# Nanobody mutations against an acyl carrier protein

The target is acyl carrier protein from a candidate division NC10 bacterium.

Target sequence: MQAMKEQYSPMADGGTSYETILKDIFARLEPHAKSGRELSESTDLNRDLNLDSLAVMELMFELEDRFNISVPMNLLPEVSTIGDLAKLVQRIEARRR

Starting nanobody, numbered sequentially: QVQLVESGGGLVQPGGSLRLSCAASGFTLRRAIMSWVRQAPGEGFEWVSSIYGRGRVYDGDSAKGRFTTSRDDAKNTLYLQMSNLQPEDTGVYYCATTIFQFGAEPQTSWGQGTQVTVSS

In silico complex, binder last:
Amino acid sequence: MQAMKEQYSPMADGGTSYETILKDIFARLEPHAKSGRELSESTDLNRDLNLDSLAVMELMFELEDRFNISVPMNLLPEVSTIGDLAKLVQRIEARRR
Amino acid sequence: QVQLVESGGGLVQPGGSLRLSCAASGFTLRRAIMSWVRQAPGEGFEWVSSIYGRGRVYDGDSAKGRFTTSRDDAKNTLYLQMSNLQPEDTGVYYCATTIFQFGAEPQTSWGQGTQVTVSS
Repeated sequence: MQAMKEQYSPMADGGTSYETILKDIFARLEPHAKSGRELSESTDLNRDLNLDSLAVMELMFELEDRFNISVPMNLLPEVSTIGDLAKLVQRIEARRR
Repeated sequence: QVQLVESGGGLVQPGGSLRLSCAASGFTLRRAIMSWVRQAPGEGFEWVSSIYGRGRVYDGDSAKGRFTTSRDDAKNTLYLQMSNLQPEDTGVYYCATTIFQFGAEPQTSWGQGTQVTVSS
């Protein structure tokens, strides 16, 4: 277990693991999931979910508060999937400290 | 169709006040990210303020202490209350809505602007 954490995310010492960030994002996006679809890290945030601009902004502010980060909104074009979002959050949190 | 129509501009003496309005149609203003942006003669655009959600307001440096951004959801109208206006506040004031999306570039829709002139 400890070796898996070190192999998986050694940069995340003192930070939040990818899996923890991913689970947090799943919980926040569950209300936006289309009927009959399960969320996965490959779920496309635009194509597969019904997020309007307010929902996108509220999600980002919630993640900023949860993980104590500031996310430049000009990075959103680079984020396609839930996995991409989790990686971005982890990367920004790691760089902050 | 998104339409934004600004009004309330005019000529005012230094120290004066104006209230700008932006009537929005084609969308519910409460569900959008709304901004005031201004352009002084011969200069680029300067972000003034933004409002979204339940009325959370973010002010630029030029707005702090003098300008108040608000909206009236029943009238679908955005407001900018400006006080203690100075000549450097002269310019065209635009209302804008910005749509942020994952995996896509942001899209901004603009009104036609309203002229504010502060002159003695």

All structures and binding outcomes here are computed predictions, not measurements.

## Round 1: R30S, A32N, Y52W

R30S, A32N and Y52W together outperform the starting design in silico and give the first template. In CDR2, Y52 only grazes target L54 and F61, whereas W52 lies against both, plus M57 and E58. The larger ring plausibly covers this mostly hydrophobic patch better, though its effect is not isolated. Binder S30 and N32 make only marginal contact.

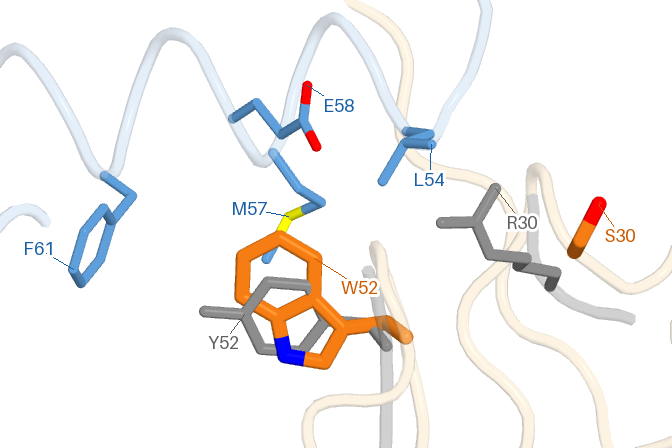
Y52W and R30S near target L54, M57, E58 and F61, with old side chains gray, new ones orange and target residues blue. Only one of the repeated predictions is pictured each time, with dashes for its possible hydrogen bonds; the text goes by what most predictions agree on, which may be fewer bonds.

## Round 2: G53Q, I99L

With G53Q and I99L, the nanobody underperforms the template in silico. Binder Q53 settles against target L54 and binder L99 against target S53, but binder W52 loses its hold on target L54 and E58. A side chain in place of glycine may crowd the neighboring tryptophan.

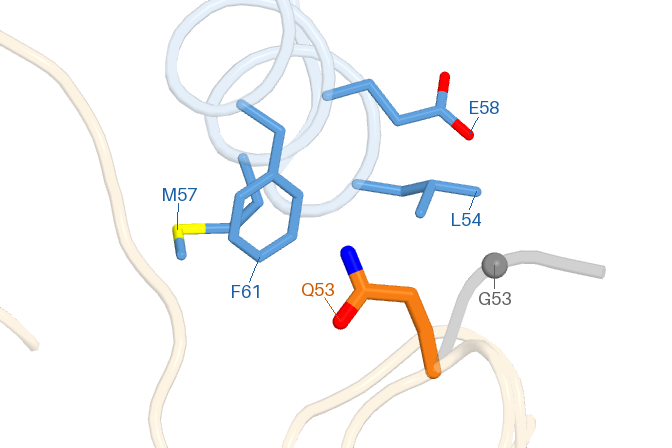
G53Q near target L54, M57, E58 and F61.

## Round 3: R31Y, T98L, E105I

The combination of R31Y, T98L and E105I underperforms by a wide margin in silico, and no reliable complex is predicted. In the template, CDR1 residue R31 forms a salt bridge with target D52, which tyrosine cannot reproduce. That loss may matter, as may replacing binder E105, which rests on target P77.

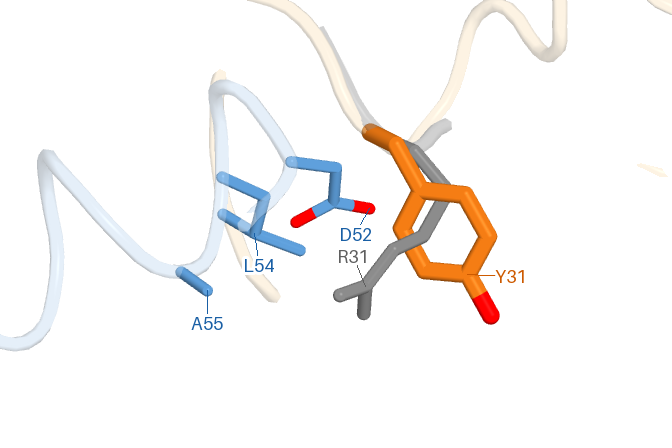
R31Y laid onto the template's pose, near target D52, L54 and A55.

## Round 4: F100L, F102L, G103L

Three CDR3 mutations, F100L, F102L and G103L, heavily underperform in silico. The binding mode becomes uncertain. Template F102 sits among target L45, L51, V56, L59, M60, L76, V79 and L85, a hydrophobic pocket that the smaller leucine may fill poorly.

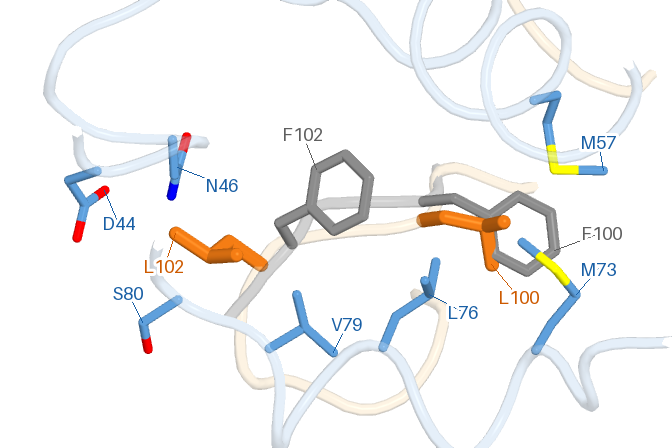
F102L and F100L laid onto the template's pose, near target N46, M57, M73, L76 and V79.

## Round 5: R31K, G103L

R31K with G103L markedly underperforms in silico. Binder L103 keeps glycine's backbone hydrogen bonds to target L76 and V79 and adds contact with V79 and S80. However, binder K31 loses the salt bridge to target D52, and binder W52 loses contact with target M57 and E58. Positive charge alone seems insufficient, perhaps because lysine lacks arginine's reach and planar hydrogen-bonding group.

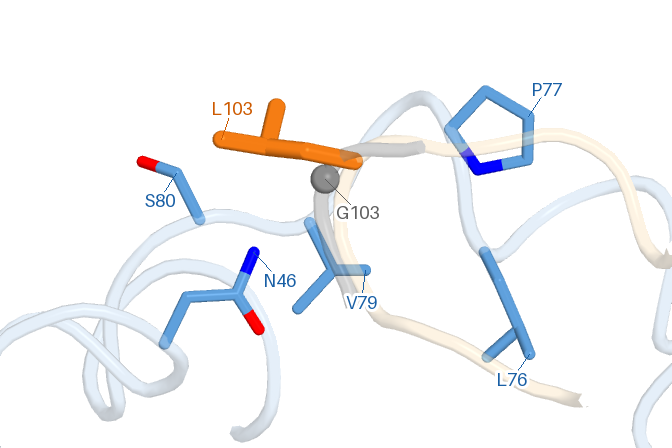
G103L near target N46, L76, P77, V79 and S80.

## Round 6: I33Q, F102E, G103Y

A variant carrying I33Q, F102E and G103Y greatly underperforms in silico and cannot be placed reliably on the target. Glutamate would bring a charge into the hydrophobic pocket, which is probably costly. Glutamine also replaces the nonpolar binder I33 beside target M57.

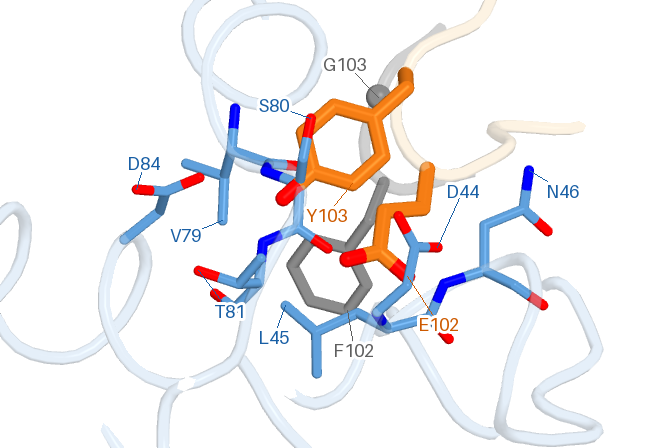
F102E and G103Y laid onto the template's pose, near target L45, N46, V79 and S80.

## Round 7: F100I, A104M

F100I and A104M outperform the template in silico and are carried forward. Binder I100 retains the backbone hydrogen bond to target S53 and nestles against V56, where phenylalanine met M57, M73 and L76. Binder M104 only brushes target N46 and P77. The branched isoleucine may fit more comfortably, but the contacts do not clearly explain the gain.

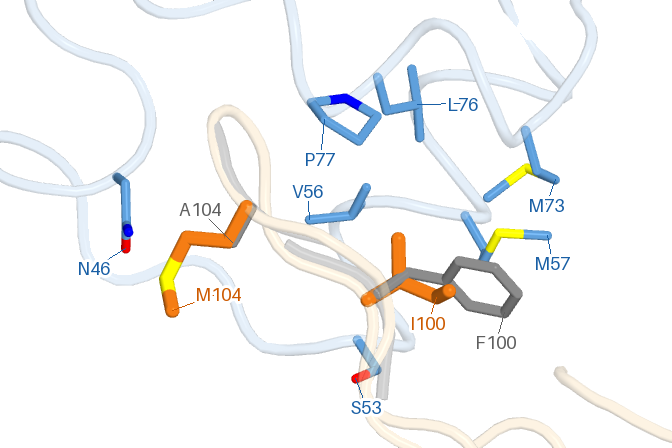
F100I and A104M near target N46, S53, V56, M73 and P77.

## Round 8: Y58W, Q101D, F102M

In silico, Y58W, Q101D and F102M substantially underperform the new template, with no dependable binding geometry. Binder Y58 and Q101 have only light contacts to lose, so the likeliest cause is F102M. Methionine is hydrophobic but lacks the rigid ring that occupies the pocket.

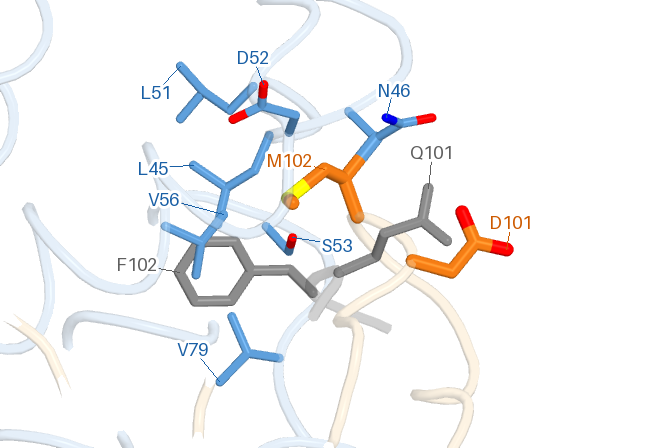
F102M and Q101D near target L45, N46, L51, V56 and V79.

## Round 9: L29F, R54K, I99M

The set L29F, R54K and I99M outperforms in silico and becomes the template. Binder F29 and K54 make no persistent target contact, and M99, like isoleucine, just skims target S53. Elsewhere, binder R31 draws closer to target D52 and binder N32 gains a hydrogen bond to target S53. The benefit may be indirect, through the positioning of CDR1.

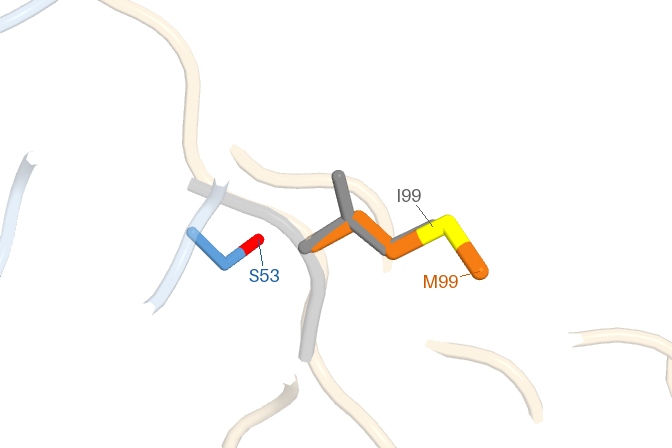
I99M near target S53.

## Round 10: G53A, Q101T, G103S

Introducing G53A, Q101T and G103S makes the design underperform sharply in silico. Binder A53 reaches target M57, and binder S103 adds hydrogen bonds to target V79 and S80. But binder T101 loses glutamine's hydrogen bond to target N46, and CDR1 loses two more: R31's backbone bond to target L54 and N32's bond to target S53. The new contacts apparently do not compensate.

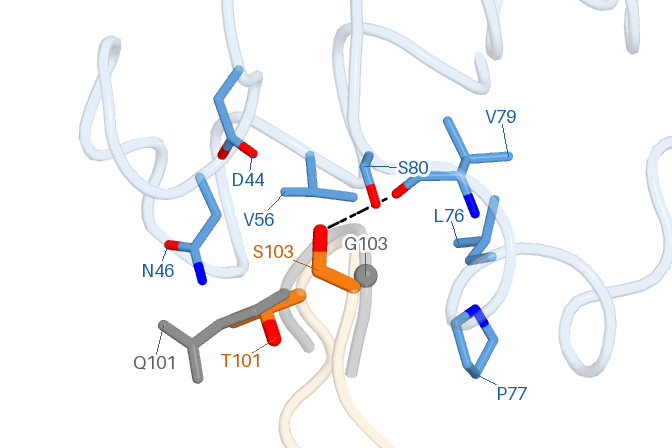
G103S and Q101T near target N46, V56, L76, V79 and S80.

## Round 11: R31L, W52H, M104Q

R31L, W52H and M104Q strongly underperform in silico. Binder L31 contacts target L54 and M57 but cannot form the salt bridge, while the smaller binder H52 leaves those two residues for target F61. The nanobody shifts, gaining a salt bridge from its R56 to target E64 and losing N32's hydrogen bond. Losing the arginine and tryptophan contacts probably loosens the original arrangement.

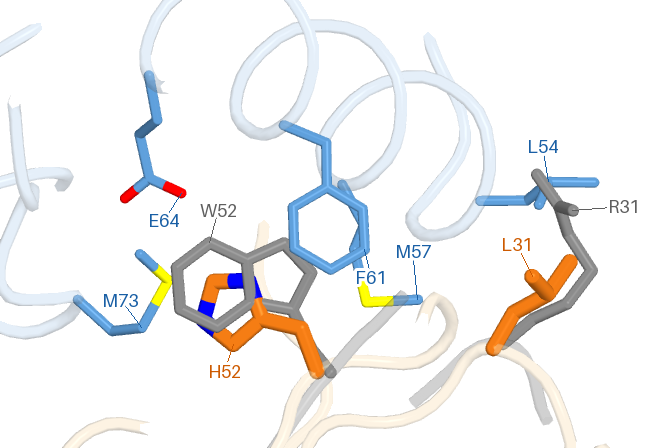
R31L and W52H near target L54, M57, F61 and E64, with the old binder laid onto the new pose.

## Round 12: I33V, G53L, F102L

The mutations I33V, G53L and F102L underperform severely in silico, leaving the complex poorly defined. Hydrophobicity alone does not seem enough: leucine at binder position 102 may underfill the pocket, valine offers target M57 less surface, and binder L53 may crowd CDR2.

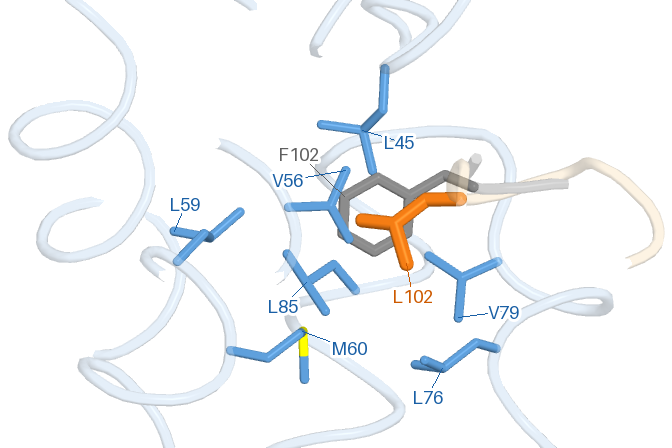
F102L among target L45, V56, L59, M60, L76, V79 and L85.

## Round 13: M99W, F102E

Pairing M99W with F102E yields a design that greatly underperforms in silico. No convincing complex emerges. As in round 6, a carboxylate is probably ill suited to the nonpolar pocket, though tryptophan's bulk could also disturb CDR3.

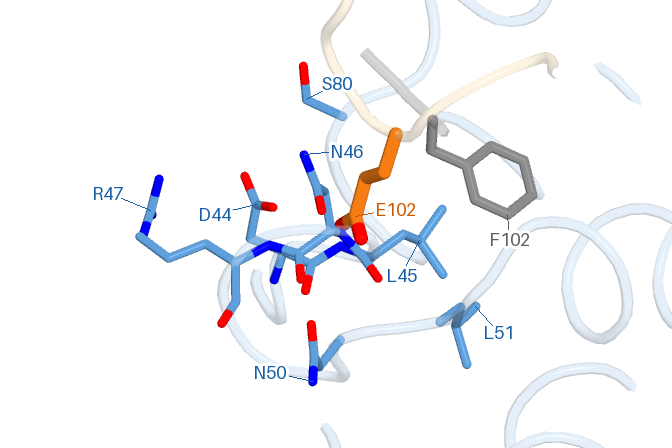
F102E laid onto the template's pose, near target L45, N46 and L51.

## Round 14: I33L, G53L, I100D

Together, I33L, G53L and I100D underperform heavily in silico, and the nanobody's placement is unresolved. Template I100 lies against target V56 and M73, where aspartate would find no charged partner. Either accompanying mutation could also contribute.

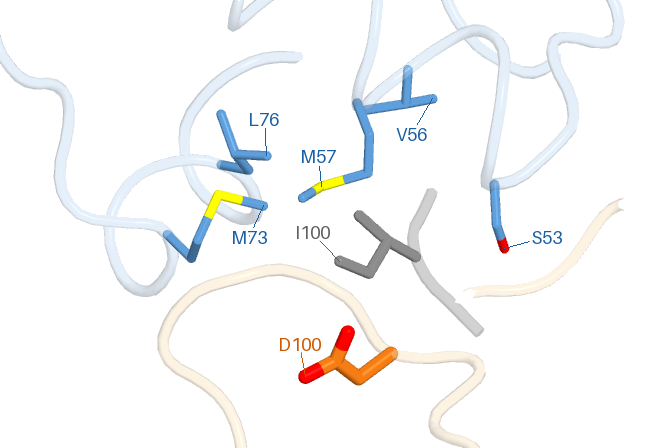
I100D laid onto the template's pose, near target S53, V56 and M73.

## Round 15: G53N, T98V

G53N plus T98V underperforms considerably in silico. Binder N53 gains contact with target L54, and binder V98 makes a backbone hydrogen bond to target S53. As in round 10, however, the R31 backbone and N32 hydrogen bonds disappear. Both rounds replace binder G53, suggesting that a side chain there can unsettle CDR1.

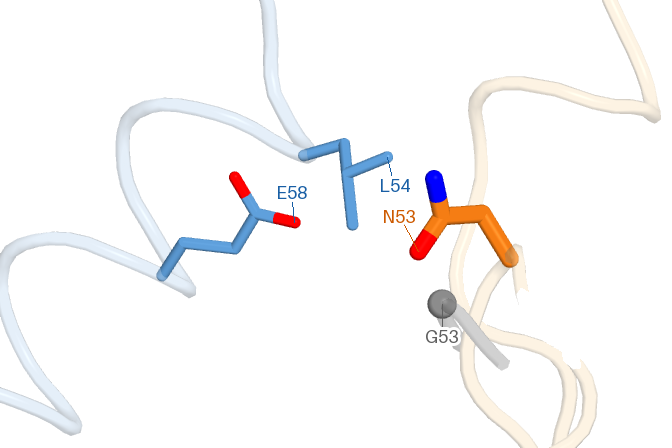
G53N near target L54 and E58.

## Round 16: I100L, P106Q

With I100L and P106Q, the design markedly underperforms in silico. Binder L100 extends its contacts to target M57 and L76, but the nanobody moves, losing the same CDR1 hydrogen bonds and the contact between binder I33 and target M57. Leucine's different branching or the loss of proline's rigidity may reshape CDR3.

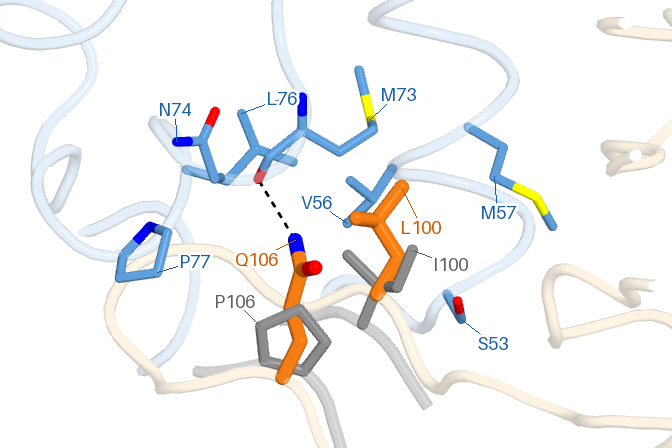
I100L and P106Q near target V56, M57, M73, L76 and P77.

## Final design and target preferences

The round 9 template is the best overall. It carries L29F, R30S, A32N, Y52W, R54K, I99M, F100I and A104M, and far outperforms the starting design in silico, with a confidently predicted interface.

Final sequence: QVQLVESGGGLVQPGGSLRLSCAASGFTFSRNIMSWVRQAPGEGFEWVSSIWGKGRVYDGDSAKGRFTTSRDDAKNTLYLQMSNLQPEDTGVYYCATTMIQFGMEPQTSWGQGTQVTVSS

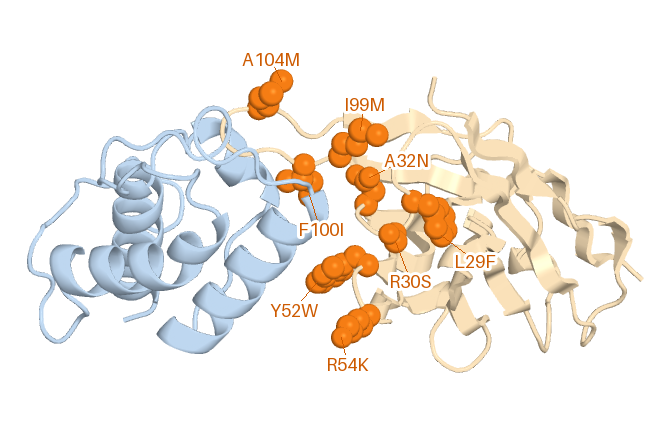
The final complex, with the target pale blue, the binder pale orange and side chains that differ from the start as orange spheres.

The predictions favor phenylalanine at binder position 102 for the hydrophobic pocket, flanked by Q101 hydrogen-bonding to target N46 and G103 pairing with the backbone of target L76 and V79. At binder position 100, they favor nonpolar isoleucine against target V56 and M73. In CDR1, they favor R31 for its salt bridge to target D52, N32 as a hydrogen-bond partner for target S53, and I33 against target M57. In CDR2, the large aromatic W52 covers target L54 and M57.

The predictions disfavor replacing binder R31 or F102, placing acidic residues at binder positions 100 or 102, and adding side chains at binder G53 or G103. Because mutations always come in groups, these preferences are inferred from recurring patterns. Extra local contacts repeatedly fail to help when the CDR1 hydrogen bonds are lost.